# A nanobody against a Vibrio MmcQ/YjbR family protein

The starting design was a nanobody set against a largely helical surface of an MmcQ/YjbR family DNA-binding protein from an unclassified Vibrio. All structures and binding outcomes here were computed, and none was measured in an assay.

Target sequence: DALVFKGKGKMFAISAERGGREYVSVKVKPEDGEVLTSQFIDITPGYHLNKRHWVTVYFNGDAEDGLIQDLCERSYDLVVAKLPKAQRTLLGH

Starting nanobody: QVQLVESGGGLVQAGGSLRLSCAASGRTSSISSVGWFRQAPGKEREFVAVVYLGLGITDYAHSVKGRFTISRDNAKNTVYLQMNSLKPEDTAVYYCAVRLRGSVTLDYDYWGQGTQVTVSS

Predicted complex (target, then binder):
């Protein structure tokens, strides 16, 4: 089963397994997604997600843990920034 | 436990520059990212800039892109915000904040006390 991670009510990451490999899919800016998928073998366009705005990152591949942590945090920041201003204030910091 | 101290604020004329510092102490090895936020009187706190410490990736609020630069000095556990081409609308209390590695909420866990930046026209 997939684990869905939400920030302020919006999905920012999905973690699951495909073909015996664990992965996490995260939201990205489209231009960053293009660079990431071109530079890393184990970062692909979003699996079962909008391929322009999501990437899938397989663990234990050419993306180091630090990059994966960065991408999760960046995805969270992208998702939170898109909430209405009033909703962001009500839902906290 | 992490403690953060901002410094470098002050009064500057429009078009000028300031460099803010955020010095971290305590269990600093667990910090995964450092952000700068600001709050003007009567307004909500807003995001300014962030550095993600894994690969040093940075990001900025649209209103400050091209004028502000976030950087770090790992040897001193200090993150900087270089603020150029300052405008009166940049007037605010500036806060640094950190996220810790492993937090599932990804909210900022620790905040500094803030440093006042005032830009006169």
């Amino acid at each position: 089963d997939a684990l869905v991670f939400k920030g302020k009510g919006k999905m920012f990451a999905i973690s699951a397994e495909r073909g015996g490999r664990e992965y996490v899919s995260v939201k990205v800016k489209p231009e960053d997604g293009e660079v990431l998928t071109s530079q890393f073998i184990d970062i692909t366009p979003g699996y079962h997600l909008n391929k322009r705005h999501w990437v899938t990152v397989y663990f234990n591949g050419d993306a180091e843990d630090g990059l994966i942590q960065d991408l999760c945090e960046r995805s969270y920041d992208l998702v939170v920034a898109k909430l209405p201003k009033a909703q962001r204030t009500l839902l906290g910091h | 436990q992490v403690q953060l101290v901002e410094s470098g604020g002050g009064l500057v004329q429009a078009g000028g520059s300031l460099r803010l510092s955020c010095a971290a102490s305590g269990r600093t090895s667990s910090i995964s990212s450092v952000g700068w936020f600001r709050q003007a009187p009567g307004k909500e706190r807003e995001f300014v800039a962030v550095v993600y410490l894994g690969l040093g990736i940075t990001d900025y609020a649209h209103s400050v892109k091209g004028r502000f630069t976030i950087s770090r000095d790992n040897a001193k556990n200090t993150v900087y915000l270089q603020m150029n081409s300052l405008k009166p609308e940049d007037t605010a209390v500036y806060y640094c904040a950190v996220r810790l590695r492993g937090s599932v909420t990804l909210d900022y866990d620790y905040w500094g006390q803030g440093t006042q930046v005032t830009v006169s026209s």

Numbering runs sequentially along each chain, without an antibody scheme. The binder's CDR2 loop lay along target L67, D70, E73 and R74. From CDR1, S32 and S33 hydrogen-bonded to target E73, while in CDR3, R99 paired with target E73 and D77, and L106 reached target F12.

Every mutation was made in the binder, on the best design so far, called the parent sequence.

## CDR2 and the acidic helix

The first mutant combined G54R and I57L in CDR2. G54 had hydrogen-bonded through its backbone to target D70, and I57 had rested on target R74. Predicted affinity improved, and this became the parent sequence.

In a shifted pose, R54 kept the backbone bond, packed against target G66 and D70, and formed a salt bridge with target E64. L57 touched target D32 as well as R74, and binder L55 gained contact with target D70, L71 and R74. Added charge pairing and closer packing may both have helped.

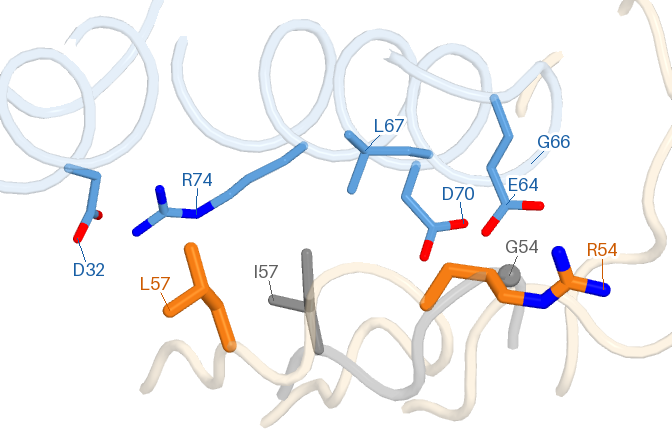
G54R and I57L near target D32, E64, D70 and R74, with old side chains gray, new ones orange and target residues blue. In every panel, a dashed line is a polar contact in that particular model; a bond that most other predictions lack is treated as absent in the text.

Next came Y52Q and L55N. Y52 had lain across target D70, E73 and R74 and hydrogen-bonded to D77, while L55 had covered target L67 and L71. With these mutations, the binder was predicted to bind far less tightly. No reliable pose emerged, so any explanation rests on the parent's contacts: polar amides probably replaced the ring and leucine packing poorly.

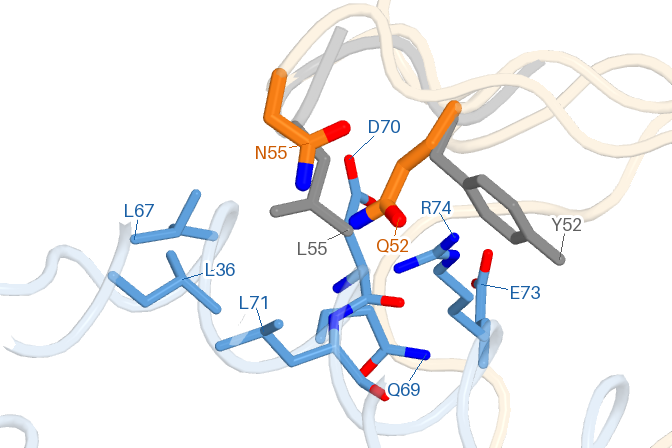
Y52Q and L55N overlaid on the parent's pose, near target L67, L71, E73 and R74.

S32D in CDR1 and R99S in CDR3 changed a hydrogen-bond partner of target E73 and the arginine bridging target E73 and D77. Computed affinity was much lower, and the binder could not be placed with confidence. Adding a negative charge while removing a positive one likely suited this acidic patch badly.

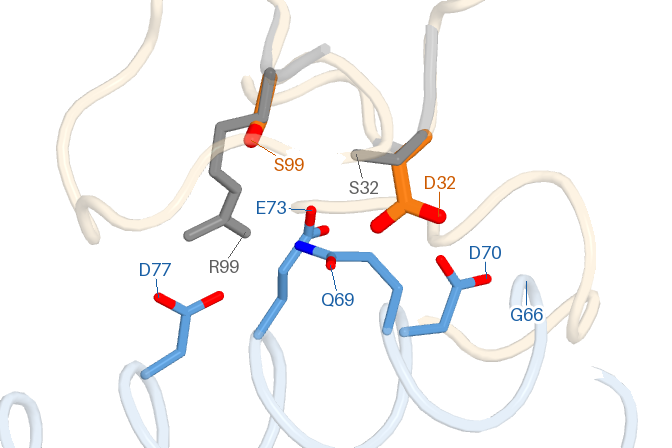
S32D and R99S overlaid on the parent's pose, near target D70, E73 and D77.

R54G and D59L replaced two charged CDR2 residues, one paired with target E64, the other with target K29 and R74. Predicted affinity diminished sharply, with no dependable pose. Neither replacement could form a salt bridge, a plausible cause.

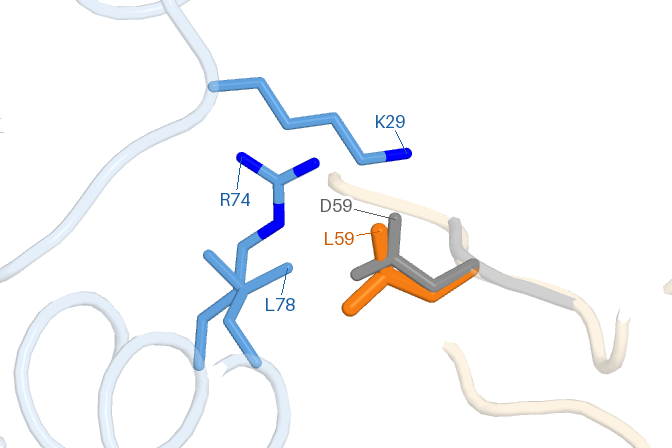
D59L overlaid on the parent's pose, near target K29, R74 and L78.

## Around target E73 and D77

Y52D and R99Y altered two residues that each contacted target E73 and D77. This mutant was expected to bind much more weakly, and its placement was uncertain. Aspartate may have been repelled by the target's carboxylates, and tyrosine lacked the arginine's charge.

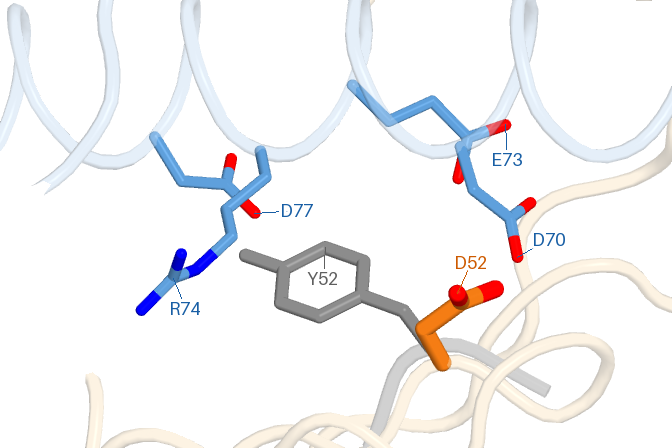
Y52D overlaid on the parent's pose, near target D70, E73, R74 and D77.

Y52R and R54F exchanged the ring lying across the target helix and the arginine paired with target E64. Once both were in, modelled affinity was far lower, with no convincing pose. Positive charge near an acidic surface was apparently not enough, perhaps because position 52 also faced target R74.

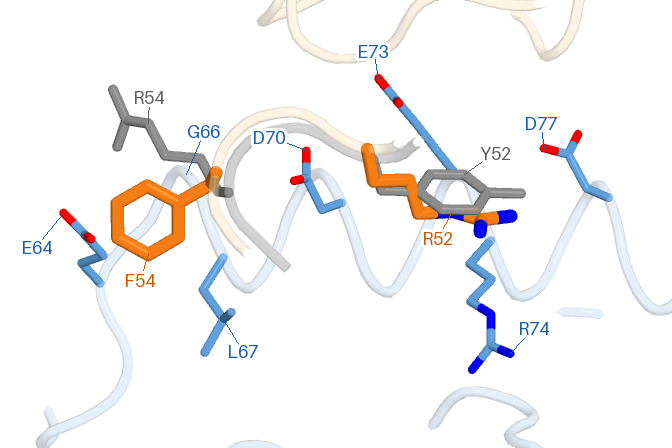
Y52R and R54F overlaid on the parent's pose, near target E64, D70, R74 and D77.

R54Y and L57Y put tyrosines where the binder had met target E64, G66 and D70 on one side, and target D32 and R74 on the other. Predicted affinity fell steeply, and the pose was unresolved. The lost salt bridge or the added bulk at 57 could have been responsible.

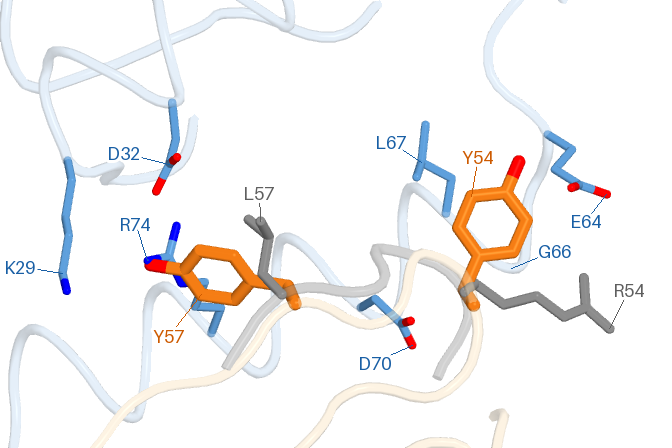
R54Y and L57Y overlaid on the parent's pose, near target D32, E64, D70 and R74.

Y52F and S103N changed the tyrosine bonded to target D77 and a CDR3 serine that only grazed target Q69. The binder was predicted to hold far less tightly and found no trustworthy pose. Phenylalanine keeps the ring but drops the hydroxyl, suggesting that the hydrogen bond mattered, though S103N cannot be excluded.

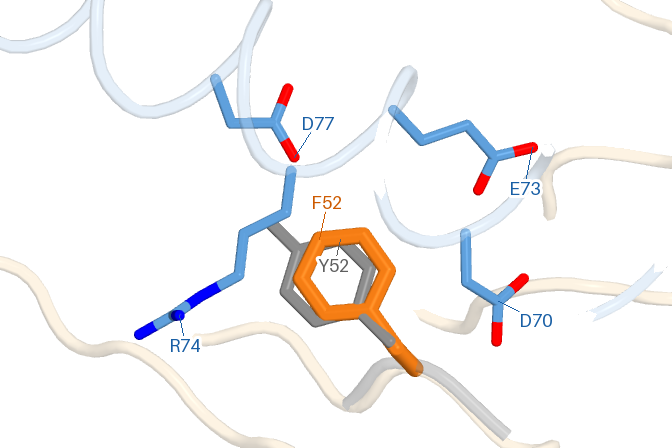
Y52F overlaid on the parent's pose, near target D70, E73, R74 and D77.

## Charged contacts and their neighbors

D59R and R99P replaced the partners of target K29 and R74, and of target E73 and D77. Expected affinity was much lower, with no secure placement. Arginine at 59 would have faced like charges, while proline would have removed salt bridges and might have distorted CDR3.

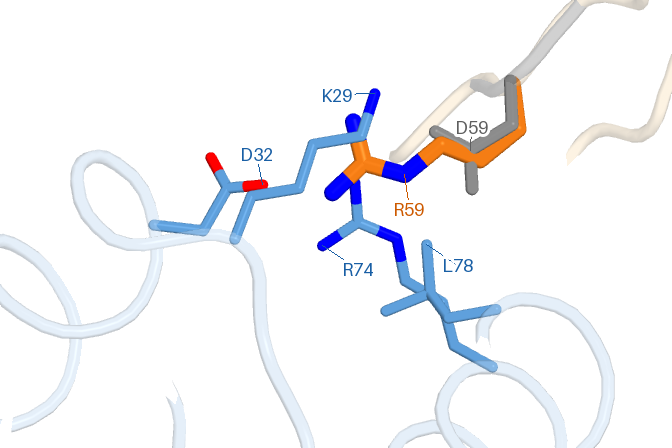
D59R overlaid on the parent's pose, near target K29, D32 and R74.

L57R and L106N replaced leucines resting on target D32 and R74, and on target F12, E73 and Y76. Computed affinity dropped greatly, leaving no reliable pose. Target R74 may have repelled the arginine, and asparagine offered the aromatic rings little nonpolar surface.

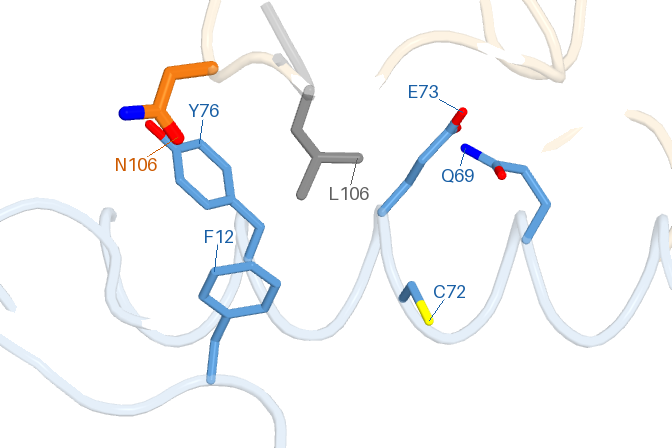
L106N overlaid on the parent's pose, near target F12, E73 and Y76.

V50F and R99N changed a CDR2 valine that brushed target D77 and the arginine paired with it. With this pair, predicted binding was far weaker and the pose uncertain. Neutral asparagine could not sustain the salt bridges, and phenylalanine may have crowded the site.

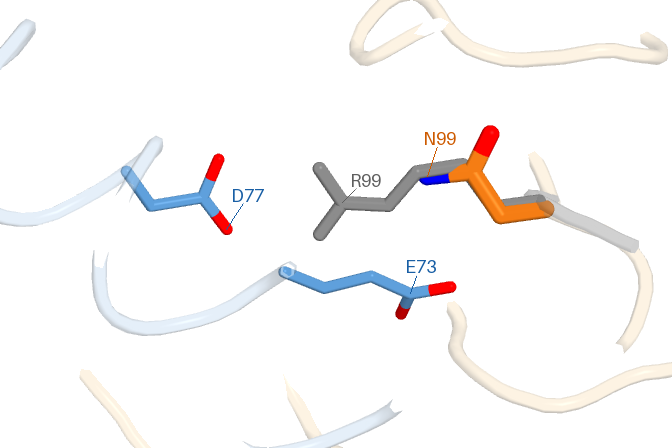
R99N overlaid on the parent's pose, near target E73 and D77.

R54G and L57R were then tried together, at the contacts with target E64 and with target D32 and R74. Modelled affinity was much lower, without a dependable pose. The starting design had docked with glycine at 54, casting some suspicion on R57 beside target R74.

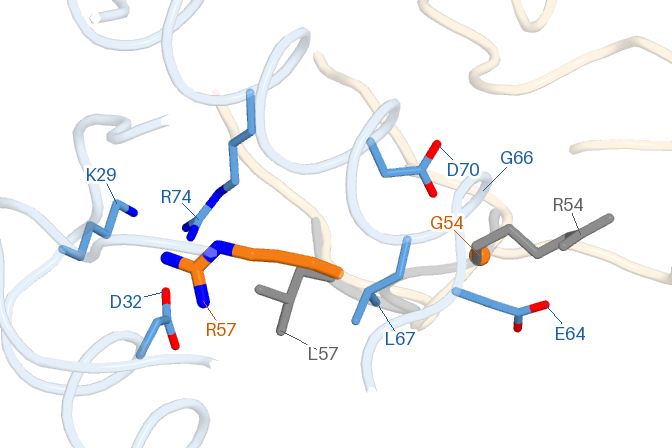
R54G and L57R overlaid on the parent's pose, near target D32, E64 and R74.

S32F and L57G replaced the serine bonded to target E73 and the leucine against target D32 and R74. Predicted affinity diminished heavily, and no pose was convincing. Phenylalanine lacks serine's hydroxyl and glycine has no side chain to pack, so either could have contributed.

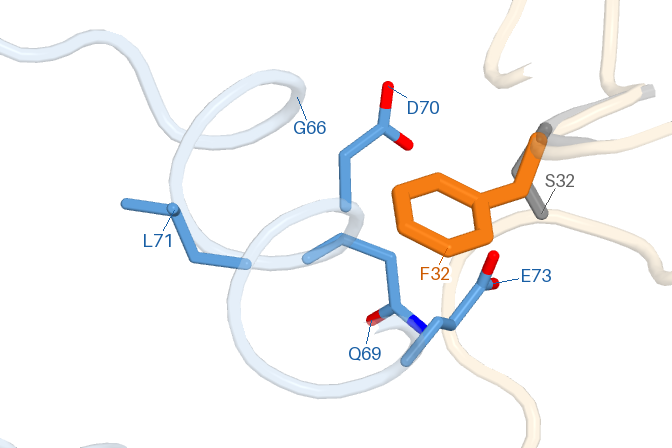
S32F overlaid on the parent's pose, near target Q69, D70 and E73.

Y52F and R99K made conservative changes to two partners of target E73 and D77. The binder was expected to bind far less tightly and could not be confidently placed. Ring and charge both survived, so the tyrosine hydroxyl, arginine's forked hydrogen-bonding group, or both probably mattered.

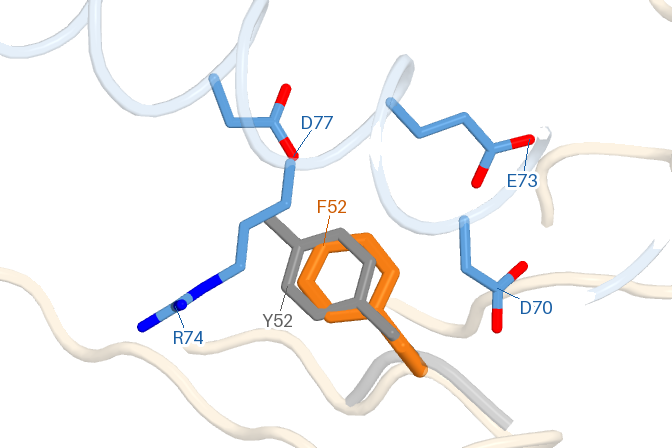
Y52F overlaid on the parent's pose, near target D70, E73, R74 and D77.

## The nonpolar patches at target L67 and F12

L55V and D107P changed the leucine on target L67, D70, L71 and R74, and a CDR3 aspartate that by then scarcely met target Y76. Predicted affinity was higher, and this mutant became the parent sequence.

The pose shifted. V55 kept the backbone bond to target D70 and all the packing except that on R74. P107 made no lasting target contact, and binder L106 left target F12 and E73. These contacts do not explain the gain, though proline might have stiffened CDR3.

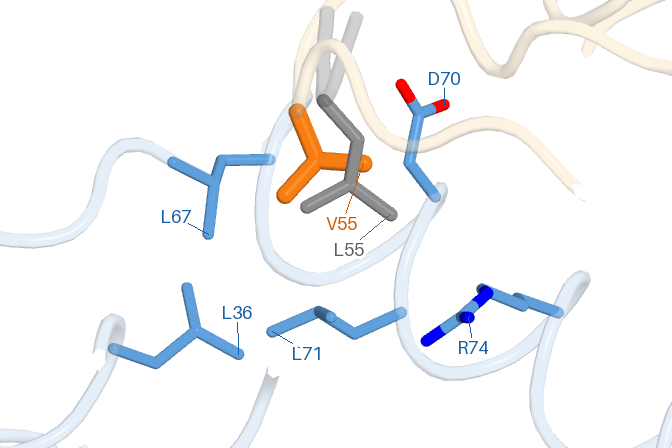
L55V near target L67, D70, L71 and R74.

V55I and V104D altered the valine on target L67, D70 and L71, and a CDR3 valine that in this parent lay on target F12. Computed affinity fell far below the parent's. Although the pose moved, I55 kept valine's contacts, whereas D104 had no stable partner. Losing nonpolar packing on F12 was the likelier cause.

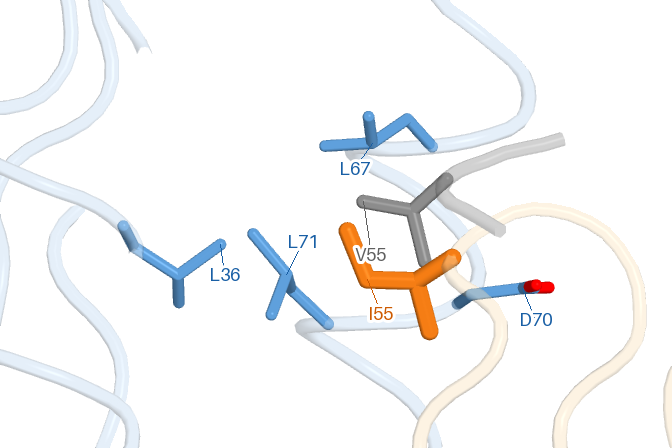
V55I near target L36, L67, D70 and L71.

V55W and V104N replaced the same valines, the partners of target L67 and L71 and of target F12. The binder was predicted to bind less tightly, so the parent was kept. In a shifted pose, W55 left target L71 and lay on E64, G66 and L67, while N104 only skimmed target K8 and Y76. New hydrogen bonds from binder R54 to target Q69 and binder G56 to target D70 apparently did not offset lost contacts, including those on L71 and F12.

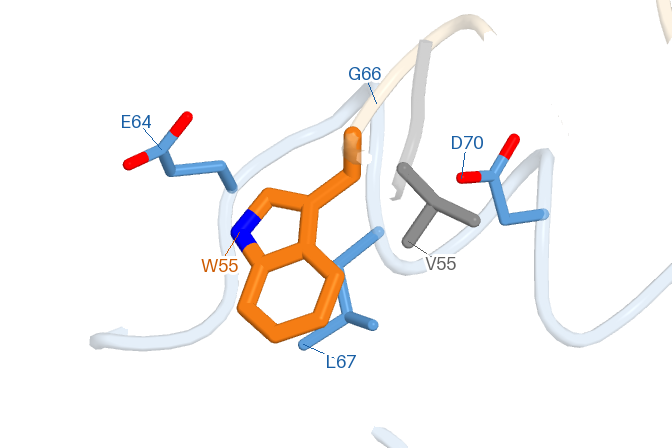
V55W near target E64, G66, L67 and D70, with the parent overlaid on the new pose.

## What this target wants from a binder

The best design carried G54R, L55V, I57L and D107P. It was predicted to bind far better than the start, with moderate confidence in its modelled interface.

Final nanobody: QVQLVESGGGLVQAGGSLRLSCAASGRTSSISSVGWFRQAPGKEREFVAVVYLRVGLTDYAHSVKGRFTISRDNAKNTVYLQMNSLKPEDTAVYYCAVRLRGSVTLPYDYWGQGTQVTVSS

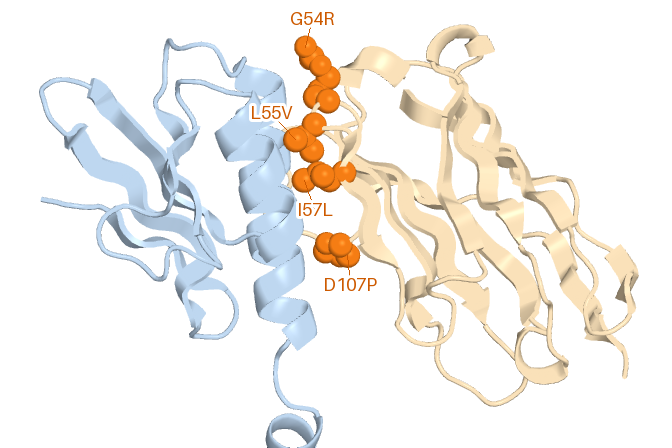
The final complex, with the target pale blue, the binder pale orange and side chains changed from the start as orange spheres.

Because mutations came in pairs, each position's role remains an inference. The predictions favor tyrosine at binder 52 and arginine at 99 against target E73 and D77, supported by serines at 32 and 33. They also favor arginine at 54 for target E64, aspartate at 59 for target K29 and R74, and CDR2 backbone bonds to target D70.

Nonpolar side chains of modest size were preferred elsewhere: valine at binder 55 on target L67 and L71, leucine at 57 on target D32 and R74, and valine at 104 on target F12. Proline at 107 was compatible without a steady contact.

The predictions argue against adding acid near target E73, positive charge beside target R74, large rings at binder 55 or 57, and polar residues facing target F12. Even conservative replacements of binder Y52 and R99 appeared only in mutants predicted to bind far more weakly.